The target is an archaeal 8-oxoguanine DNA glycosylase/AP lyase.

Target sequence: MKSSKKLNELYSHFQKNKKIIDERLSEFKTKKDDREIFFELCFCILAANTSSKMASRVVEGSKDILIDSTYEELNKKLKELSCRFYNRRTEYIFYARTIPIKFDREYLVKNIKGLGYKESSHFLRNIGYSDYAILDKHILRSLEEFGVIKEIPKSLNKKKYLEIEEKMKLWSKEIKIPMDELDLVLWSRKTGEVLK

Starting nanobody, numbered sequentially along the chain: QVQLQESGGGLVQPGGSLRLSCAASGDTSGISEVGWYRQAPGHQRELVAVKDSSGSSSYTESVKGRFTISRDNARKMVYLQMNSLKPEDTAVYYCNARPRKGIVLFLGDGVYWGQGTQVTVSS

Computed backbone of the complex, before any changes:
Amino acid sequence: MKSSKKLNELYSHFQKNKKIIDERLSEFKTKKDDREIFFELCFCILAANTSSKMASRVVEGSKDILIDSTYEELNKKLKELSCRFYNRRTEYIFYARTIPIKFDREYLVKNIKGLGYKESSHFLRNIGYSDYAILDKHILRSLEEFGVIKEIPKSLNKKKYLEIEEKMKLWSKEIKIPMDELDLVLWSRKTGEVLK
Amino acid sequence: QVQLQESGGGLVQPGGSLRLSCAASGDTSGISEVGWYRQAPGHQRELVAVKDSSGSSSYTESVKGRFTISRDNARKMVYLQMNSLKPEDTAVYYCNARPRKGIVLFLGDGVYWGQGTQVTVSS
């Protein structure tokens, strides 16, 4: 009863925002050149423990040097842009330049410093891959609210991440909202914004 | 293809020095950037130093002023001079070689790693 009413409200929100959601998904699906792919990788490194708006601003302000600069030039730029943890993030981005990219979540988690399961799933979605759960606070709270998970775990190891992702995939099929749309619908339902 | 072989690791007291060497063999014509990385037990591999074909060198903050990367293109050698060594520098050190700076790398690009040489700084 209560979940049926909440579900109808979710469908209503989806329909109201469908155009904006479809536009955002189209942007993710647009083929990206090598530079754009690396900028998305850096965005996801920077978005860990920082708002997506701050991460976007920092990437935009540093695009001219993200791929091709000295360590000192990158470090100075991130500092000038007020990037939190700029020393560590300089190291992570500089190291990422040396790692061949593979579009495989396990590879990314293992090989890209600063990318866990959430960040790697976010990266893959933003460059056009489907069926990865991006299990942030908003999504986890929504999954609990709809009864998809019983409780929000205190910590999210690999095993737990994959378990919750499978539950979200099953729910996605049950309610007939594909995973990529579902992420954006749940996020915008709580925030009012359809962000990357 | 390129093969890299590190040497010069060992046991040293705090404050001591070591010089690591990396010998490259094979077709190095596509290699323009070389570097040293290290991995301590239980940690991810981390950058130490990089030298590009323009002669620019970059260092991670923790080794600046203590370590110097150098390159002898004629002999296909890369070196890491490590001075004022600390117990925190204990790690396996890896030589790395890759294509020109400023490109995005994908799996299958010519990125090469050596097998590593152990550096131990005993307290």

Nothing here was measured: all structures and binding effects are computed predictions.

The first candidate changes the binder's phenylalanine 106 to glutamate, in CDR3. The starting nanobody cannot be placed reliably on the target, so Phe106 has no assignable partners. Predicted affinity after this mutation stands below that of the parent sequence. The placement stays uncertain, leaving the loss unexplained, and Phe106 is kept.

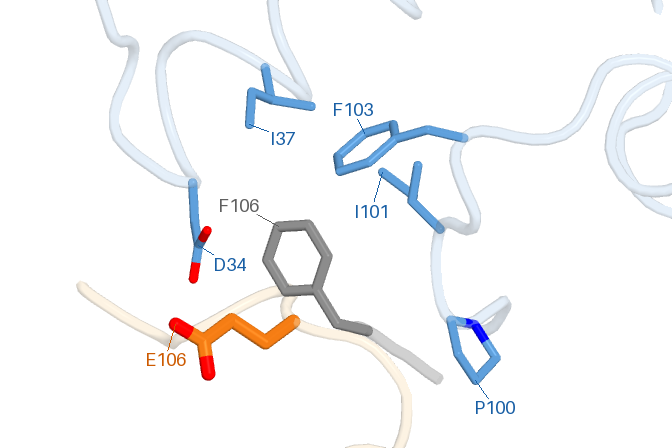
Phenylalanine 106 to glutamate near target Asp34, Ile37, Pro100, Ile101 and Phe103, with the old side chain gray, the new one orange and target residues blue. Only one of the repeated predictions is pictured each time, with dashes for its possible hydrogen bonds; the text goes by what most predictions agree on, which may be fewer bonds.

Next comes glycine 102 to histidine, another CDR3 position without known partners. Following this mutation, the target is expected to be bound less well than by the parent sequence. Histidine may restrict a loop that glycine leaves flexible, but there is no dependable model to check. Gly102 stays.

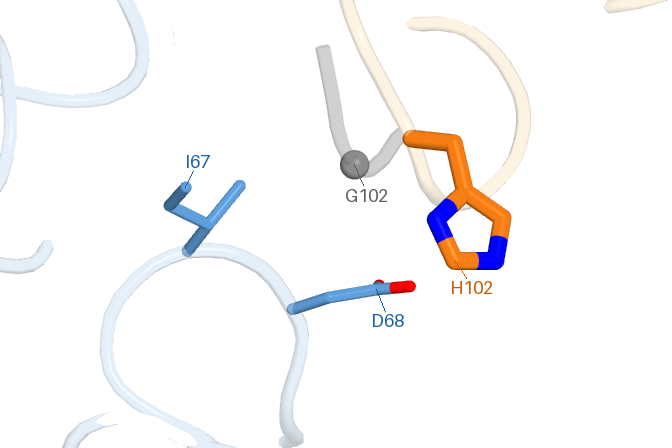
Glycine 102 to histidine near target Ile67 and Asp68.

In CDR2, where contacts are equally uncertain, a candidate changes serine 58 to histidine. This variant is a stronger predicted binder than the parent sequence. A credible complex emerges, with His58 against target Tyr71 and Glu72. Its ring probably offers the tyrosine a broad surface that serine cannot. The mutation is carried forward.

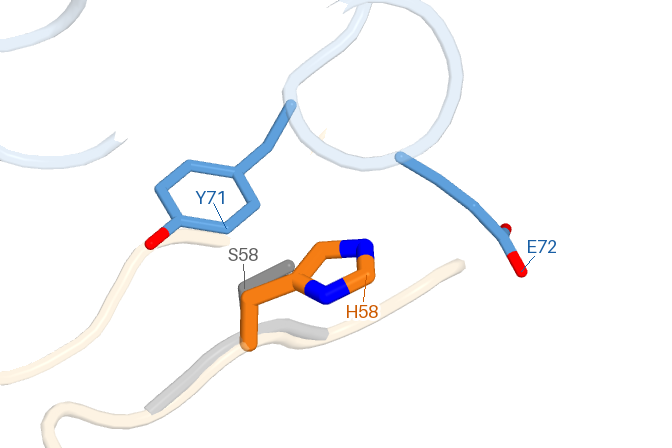
Serine 58 to histidine beside target Tyr71 and Glu72, with the old binder overlaid on the new pose.

Leucine 107 to threonine alters a CDR3 residue with no consistent target contact. Against the parent sequence, this is predicted to give a better binder. Thr107 only grazes target Pro100. Elsewhere, binder Ser56 hydrogen-bonds to Glu72, Asp52 approaches that same acid and Arg98 meets Phe94, while Gly102 loses a backbone bond to Asp68. The benefit seems indirect, perhaps a resettling of the loops. Thr107 is kept.

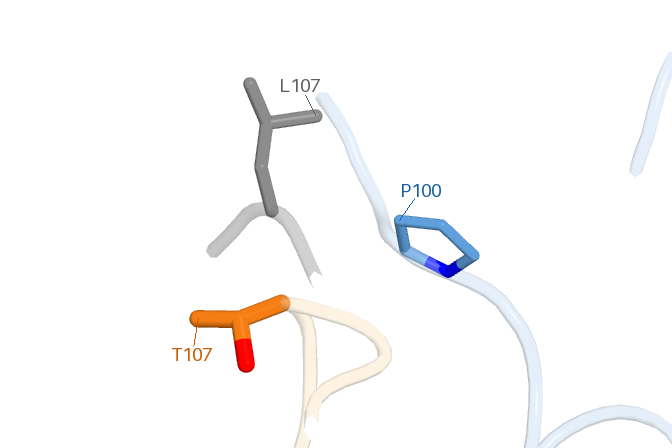
Leucine 107 to threonine near target Pro100.

The next candidate combines glutamate 33 to threonine in CDR1 with serine 56 to asparagine in CDR2. Glu33 rests against target Phe94, and Ser56 hydrogen-bonds to Glu72. Together, the mutations strengthen modelled binding. Both positions keep their partners, though Asn56 touches Glu72 without the hydrogen bond. Binder Asp52 gains contact with Tyr71 and its backbone, Leu47 reaches Glu91, and Val50 leaves Phe94. Removing a charge beside an aromatic ring may help, but neither mutation can be credited alone. Both join the parent sequence.

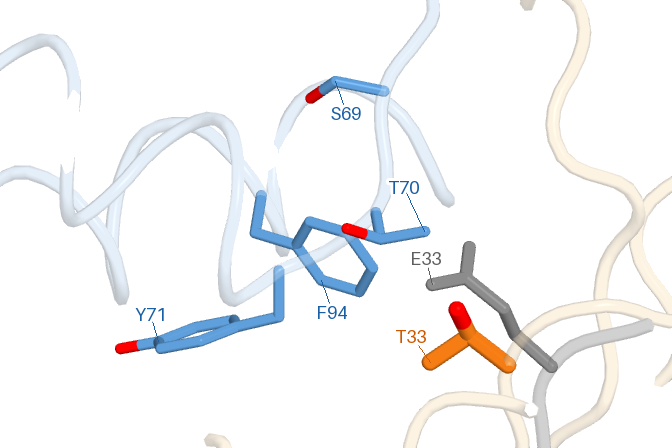
Glutamate 33 to threonine with target Ser69, Thr70, Tyr71 and Phe94.

Aspartate 52 to asparagine is then paired with tyrosine 59 to glutamate, both in CDR2. Asp52 lies against target Thr70 and Tyr71 and hydrogen-bonds to the backbone of Tyr71 and Glu72, despite Glu72's like charge. Tyr59 brushes Glu91. Predicted affinity now stands far below that of the parent sequence, and the complex is no longer well defined. Asparagine may accept the backbone bonds less well, or Glu59 may repel Glu91. Both are dropped.

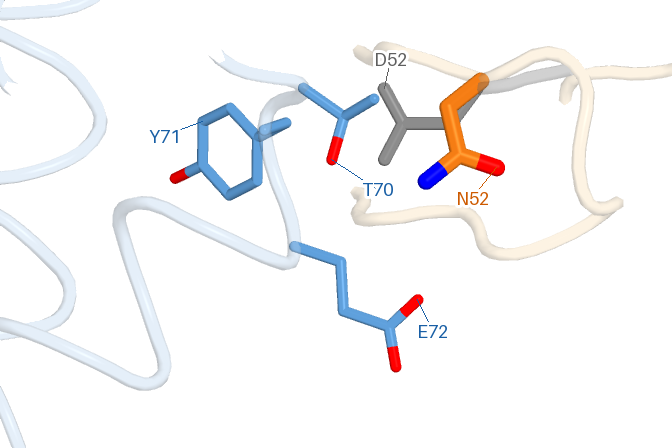
Aspartate 52 to asparagine with target Thr70, Tyr71 and Glu72, the variant overlaid on the earlier pose.

Another pair is valine 50 to leucine in CDR2 and valine 111 to leucine in CDR3. These valines touch target Tyr71 and Thr98, respectively. Following the mutations, the target is expected to be bound much less well, and no reliable placement remains. A longer side chain may crowd either site, though the pair cannot show which. Both valines stay.

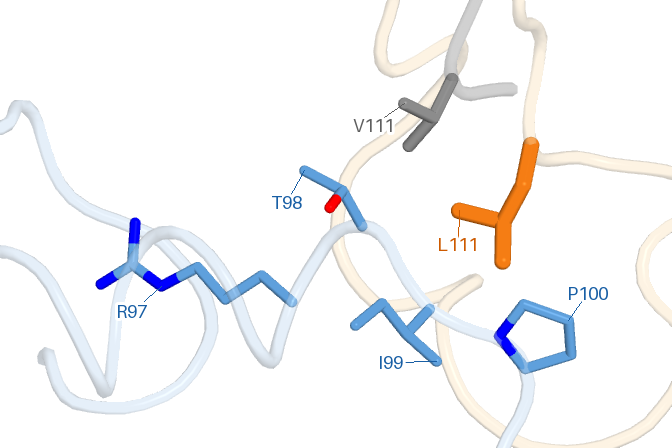
Valine 111 to leucine near target Arg97, Thr98, Ile99 and Pro100.

Isoleucine 103 to phenylalanine enlarges a CDR3 residue that leans on target Arg97. In predicted binding, this variant is about the same as the parent sequence. The ring keeps Arg97 and reaches Ile67, and further contacts appear, including binder Arg100 with Asp68. Extra contact need not bring a gain, and Ile103 remains.

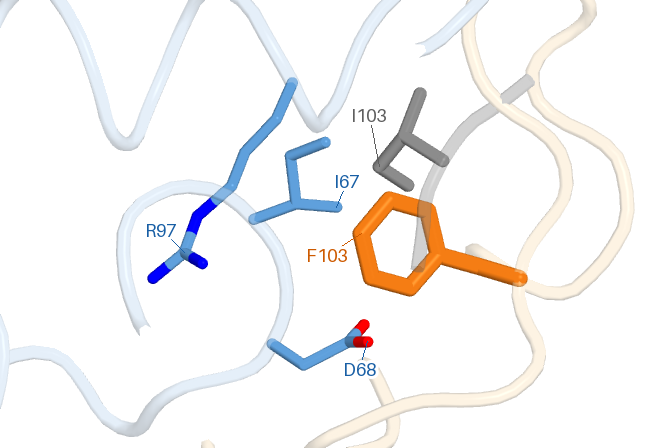
Isoleucine 103 to phenylalanine with target Ile67, Asp68 and Arg97, the old binder overlaid on the new pose.

Serine 32 to arginine changes a CDR1 residue with no lasting target partner. Against the parent sequence, this is predicted to leave a much poorer binder. Arginine finds no steady partner either. Binder Asp52 loses its hold on Tyr71 and Leu47 leaves Glu91, although Val50 regains Phe94 and Asn56 bonds to Glu72. The bulky side chain may disturb the neighbouring CDR2. Ser32 is retained.

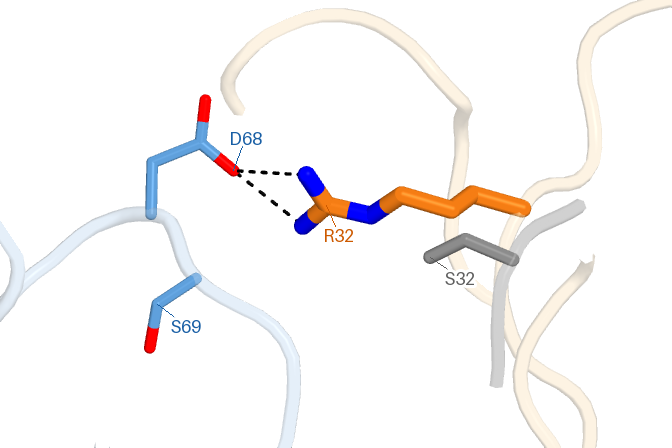
Serine 32 to arginine near target Asp68 and Ser69.

At the base of CDR3, asparagine 96 to valine replaces a residue that only skims target Thr98. This mutation sharply weakens modelled binding, and the nanobody's position becomes uncertain. So slight a contact does not explain the loss; Asn96 may instead support the loop's shape. It stays.

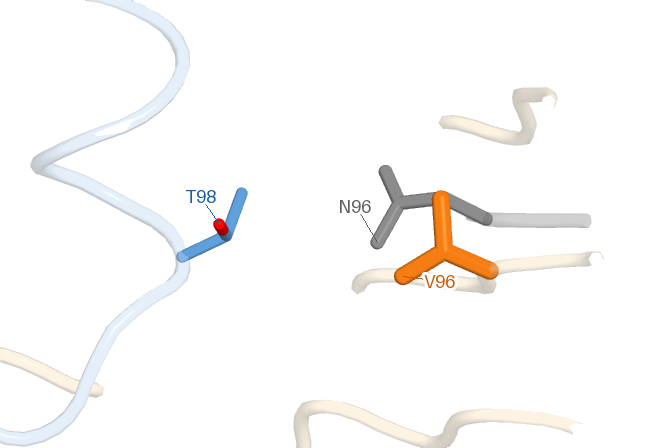
Asparagine 96 to valine near target Thr98.

Nearby is arginine 98 to glutamine. The binder's Arg98 lies against target Phe94 and Arg97, bringing positive charges together. Predicted affinity after this mutation stands above that of the parent sequence. Gln98 keeps Phe94 and hydrogen-bonds to Arg97, while binder Ile103 lets go of that arginine. Trading repulsion for a hydrogen bond probably accounts for the gain, and Gln98 is adopted.

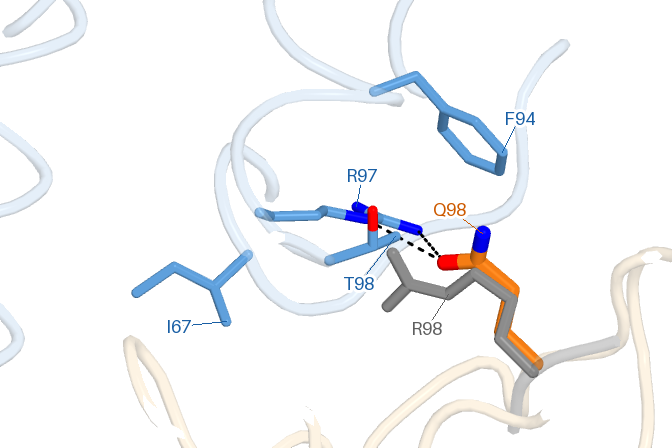
Arginine 98 to glutamine with target Ile67, Phe94, Arg97 and Thr98.

Aspartate 52 to leucine, made alone, replaces the acid that bonds to the target backbone at Tyr71 and Glu72. Following it, the target is expected to be bound far less well than by the parent sequence. The nanobody shifts: Leu52 meets Phe94 and Tyr95, Leu47 and Val50 leave Tyr71, and Asn56 leaves Glu72. Leucine's side chain cannot hydrogen-bond, which suggests that these bonds matter more than the nearby like charge. Asp52 is kept.

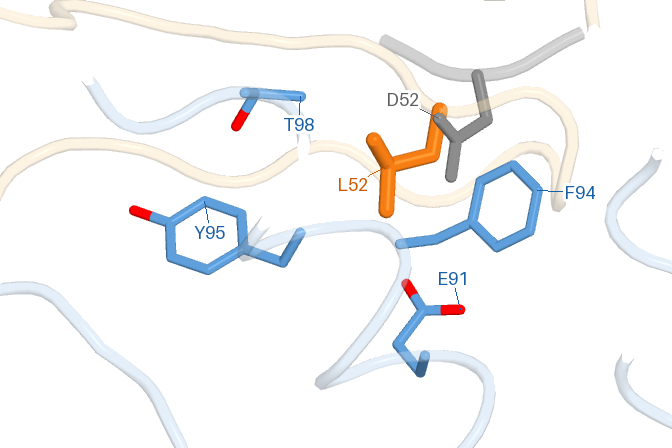
Aspartate 52 to leucine with target Glu91, Phe94, Tyr95 and Thr98, the old binder overlaid on the new pose.

Leucine 105 to valine shortens a CDR3 residue nestled among target Asp34, Arg35, Phe38, Ile67 and Arg97. This variant's predicted binding is essentially that of the parent sequence. Valine gives up Arg35 and Arg97 but touches Ile101 and bonds to it backbone to backbone, while binder Ile103 returns to Arg97. These exchanges seem to balance, and Leu105 remains.

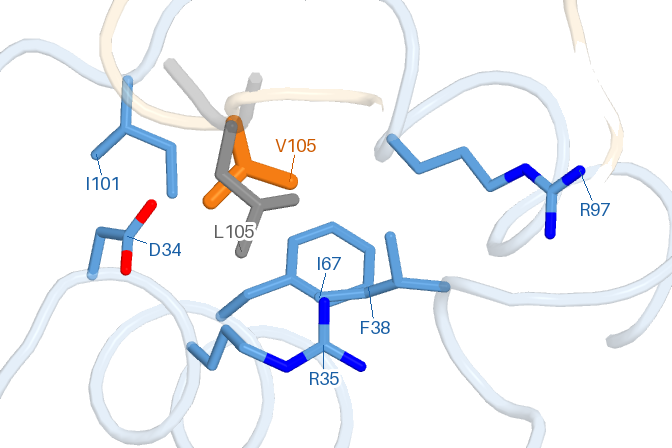
Leucine 105 to valine with target Asp34, Arg35, Phe38, Ile67, Arg97 and Ile101.

Valine 111 to serine puts a small polar group where valine meets target Thr98. Against the parent sequence, this is predicted to give a poorer binder. Serine still touches Thr98, but binder Gln98 swaps its bond to Arg97 for one to the Phe94 backbone, and Arg100 leaves Ser69 and Thr70. Valine's size and branching may hold CDR3 in position, so it stays.

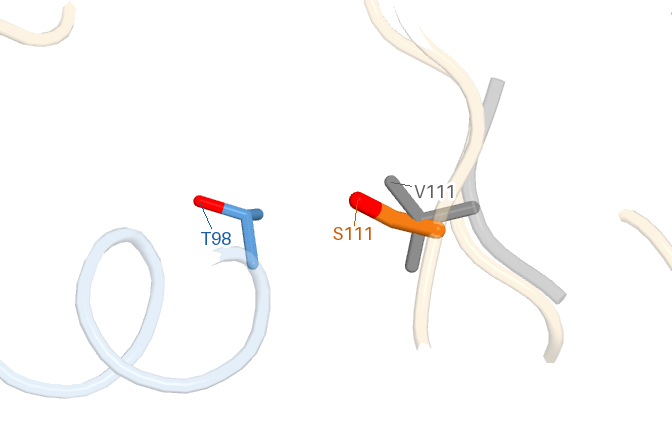
Valine 111 to serine beside target Thr98.

Aspartate 52 to histidine comes with glycine 108 to lysine. Asp52 holds the target's Thr70 to Glu72 stretch, while Gly108 in CDR3 lightly contacts Thr98 and Pro100. The pair weakens modelled binding. The nanobody moves, leaving His52 touching only Thr70 and Lys108 grazing Pro100. Losing aspartate's backbone bonds is again a plausible cause, though lysine may contribute. Neither is kept.

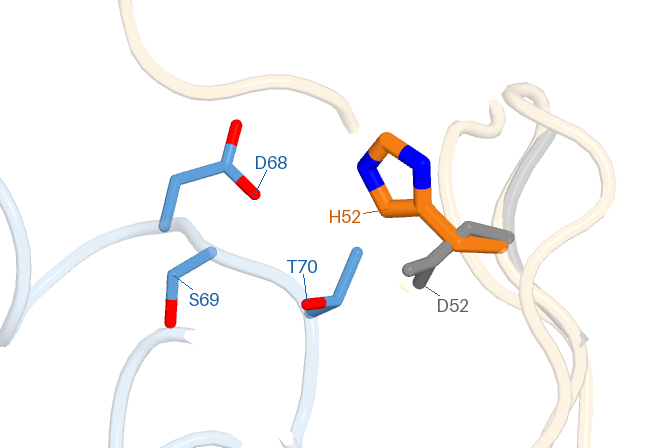
Aspartate 52 to histidine with target Asp68, Ser69 and Thr70, the old binder overlaid on the new pose.

Phenylalanine 106 to histidine revisits a residue that now sits among target Asp34, Ile37, Phe38, Ile101 and Phe103 and shares a backbone hydrogen bond with Ile101. Predicted affinity stands roughly level with that of the parent sequence. Histidine retains only Asp34, to which it hydrogen-bonds. That bond may offset the lost nonpolar contact, whereas the earlier glutamate would share Asp34's charge. Phe106 is retained.

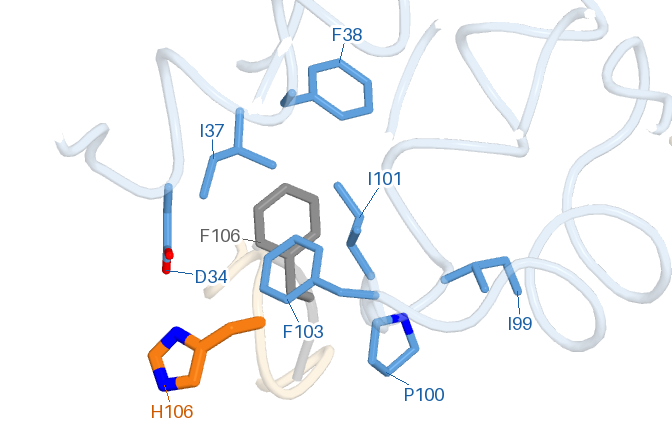
Phenylalanine 106 to histidine with target Asp34, Ile37, Phe38, Ile99, Pro100, Ile101 and Phe103.

The best design carries Thr33, Asn56, His58, Gln98 and Thr107. It is predicted to bind far better than the starting nanobody, with a confidently modelled interface.

Final sequence: QVQLQESGGGLVQPGGSLRLSCAASGDTSGISTVGWYRQAPGHQRELVAVKDSSGNSHYTESVKGRFTISRDNARKMVYLQMNSLKPEDTAVYYCNAQPRKGIVLFTGDGVYWGQGTQVTVSS

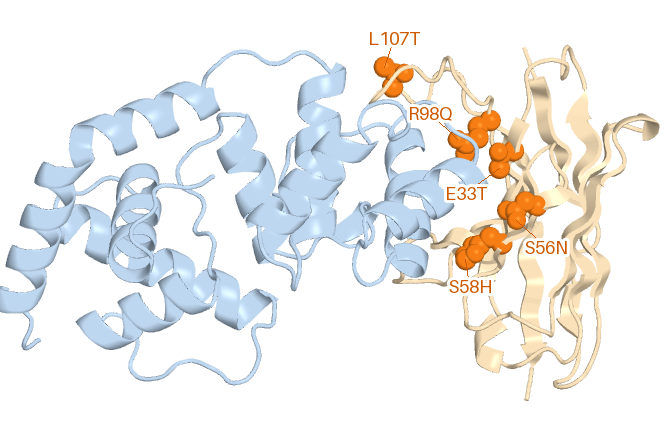
The final complex, with the target pale blue, the binder pale orange and side chains that differ from the start as orange spheres.

For this target, the predictions favor a close, polar fit around Tyr71, Glu72 and Glu91. Binder Asp52 accepts backbone hydrogen bonds there, His58 touches and hydrogen-bonds to Tyr71 and Glu91, and Leu47 and Val50 add nonpolar contact with the tyrosine. Along the target's Phe94 to Thr98 stretch, they favor uncharged partners: Gln98 opposite Arg97, Thr33 against Phe94 and the compact Val111 against Thr98. The binder's framework residues Tyr37, Arg45 and Trp113 cover Tyr95, and its Arg100 forms a salt bridge with Glu73, though none of these was varied.

Binder Leu105 and Phe106 occupy the largely nonpolar patch around target Phe38, where valine at 105 or histidine at 106 is tolerated without gain. The predictions argue against replacing Asp52, placing a positive charge opposite Arg97, putting an acid at 106 or departing from valine at 111. They also favor leaving Ser32 and Asn96 alone, since even residues with little target contact can be costly to change.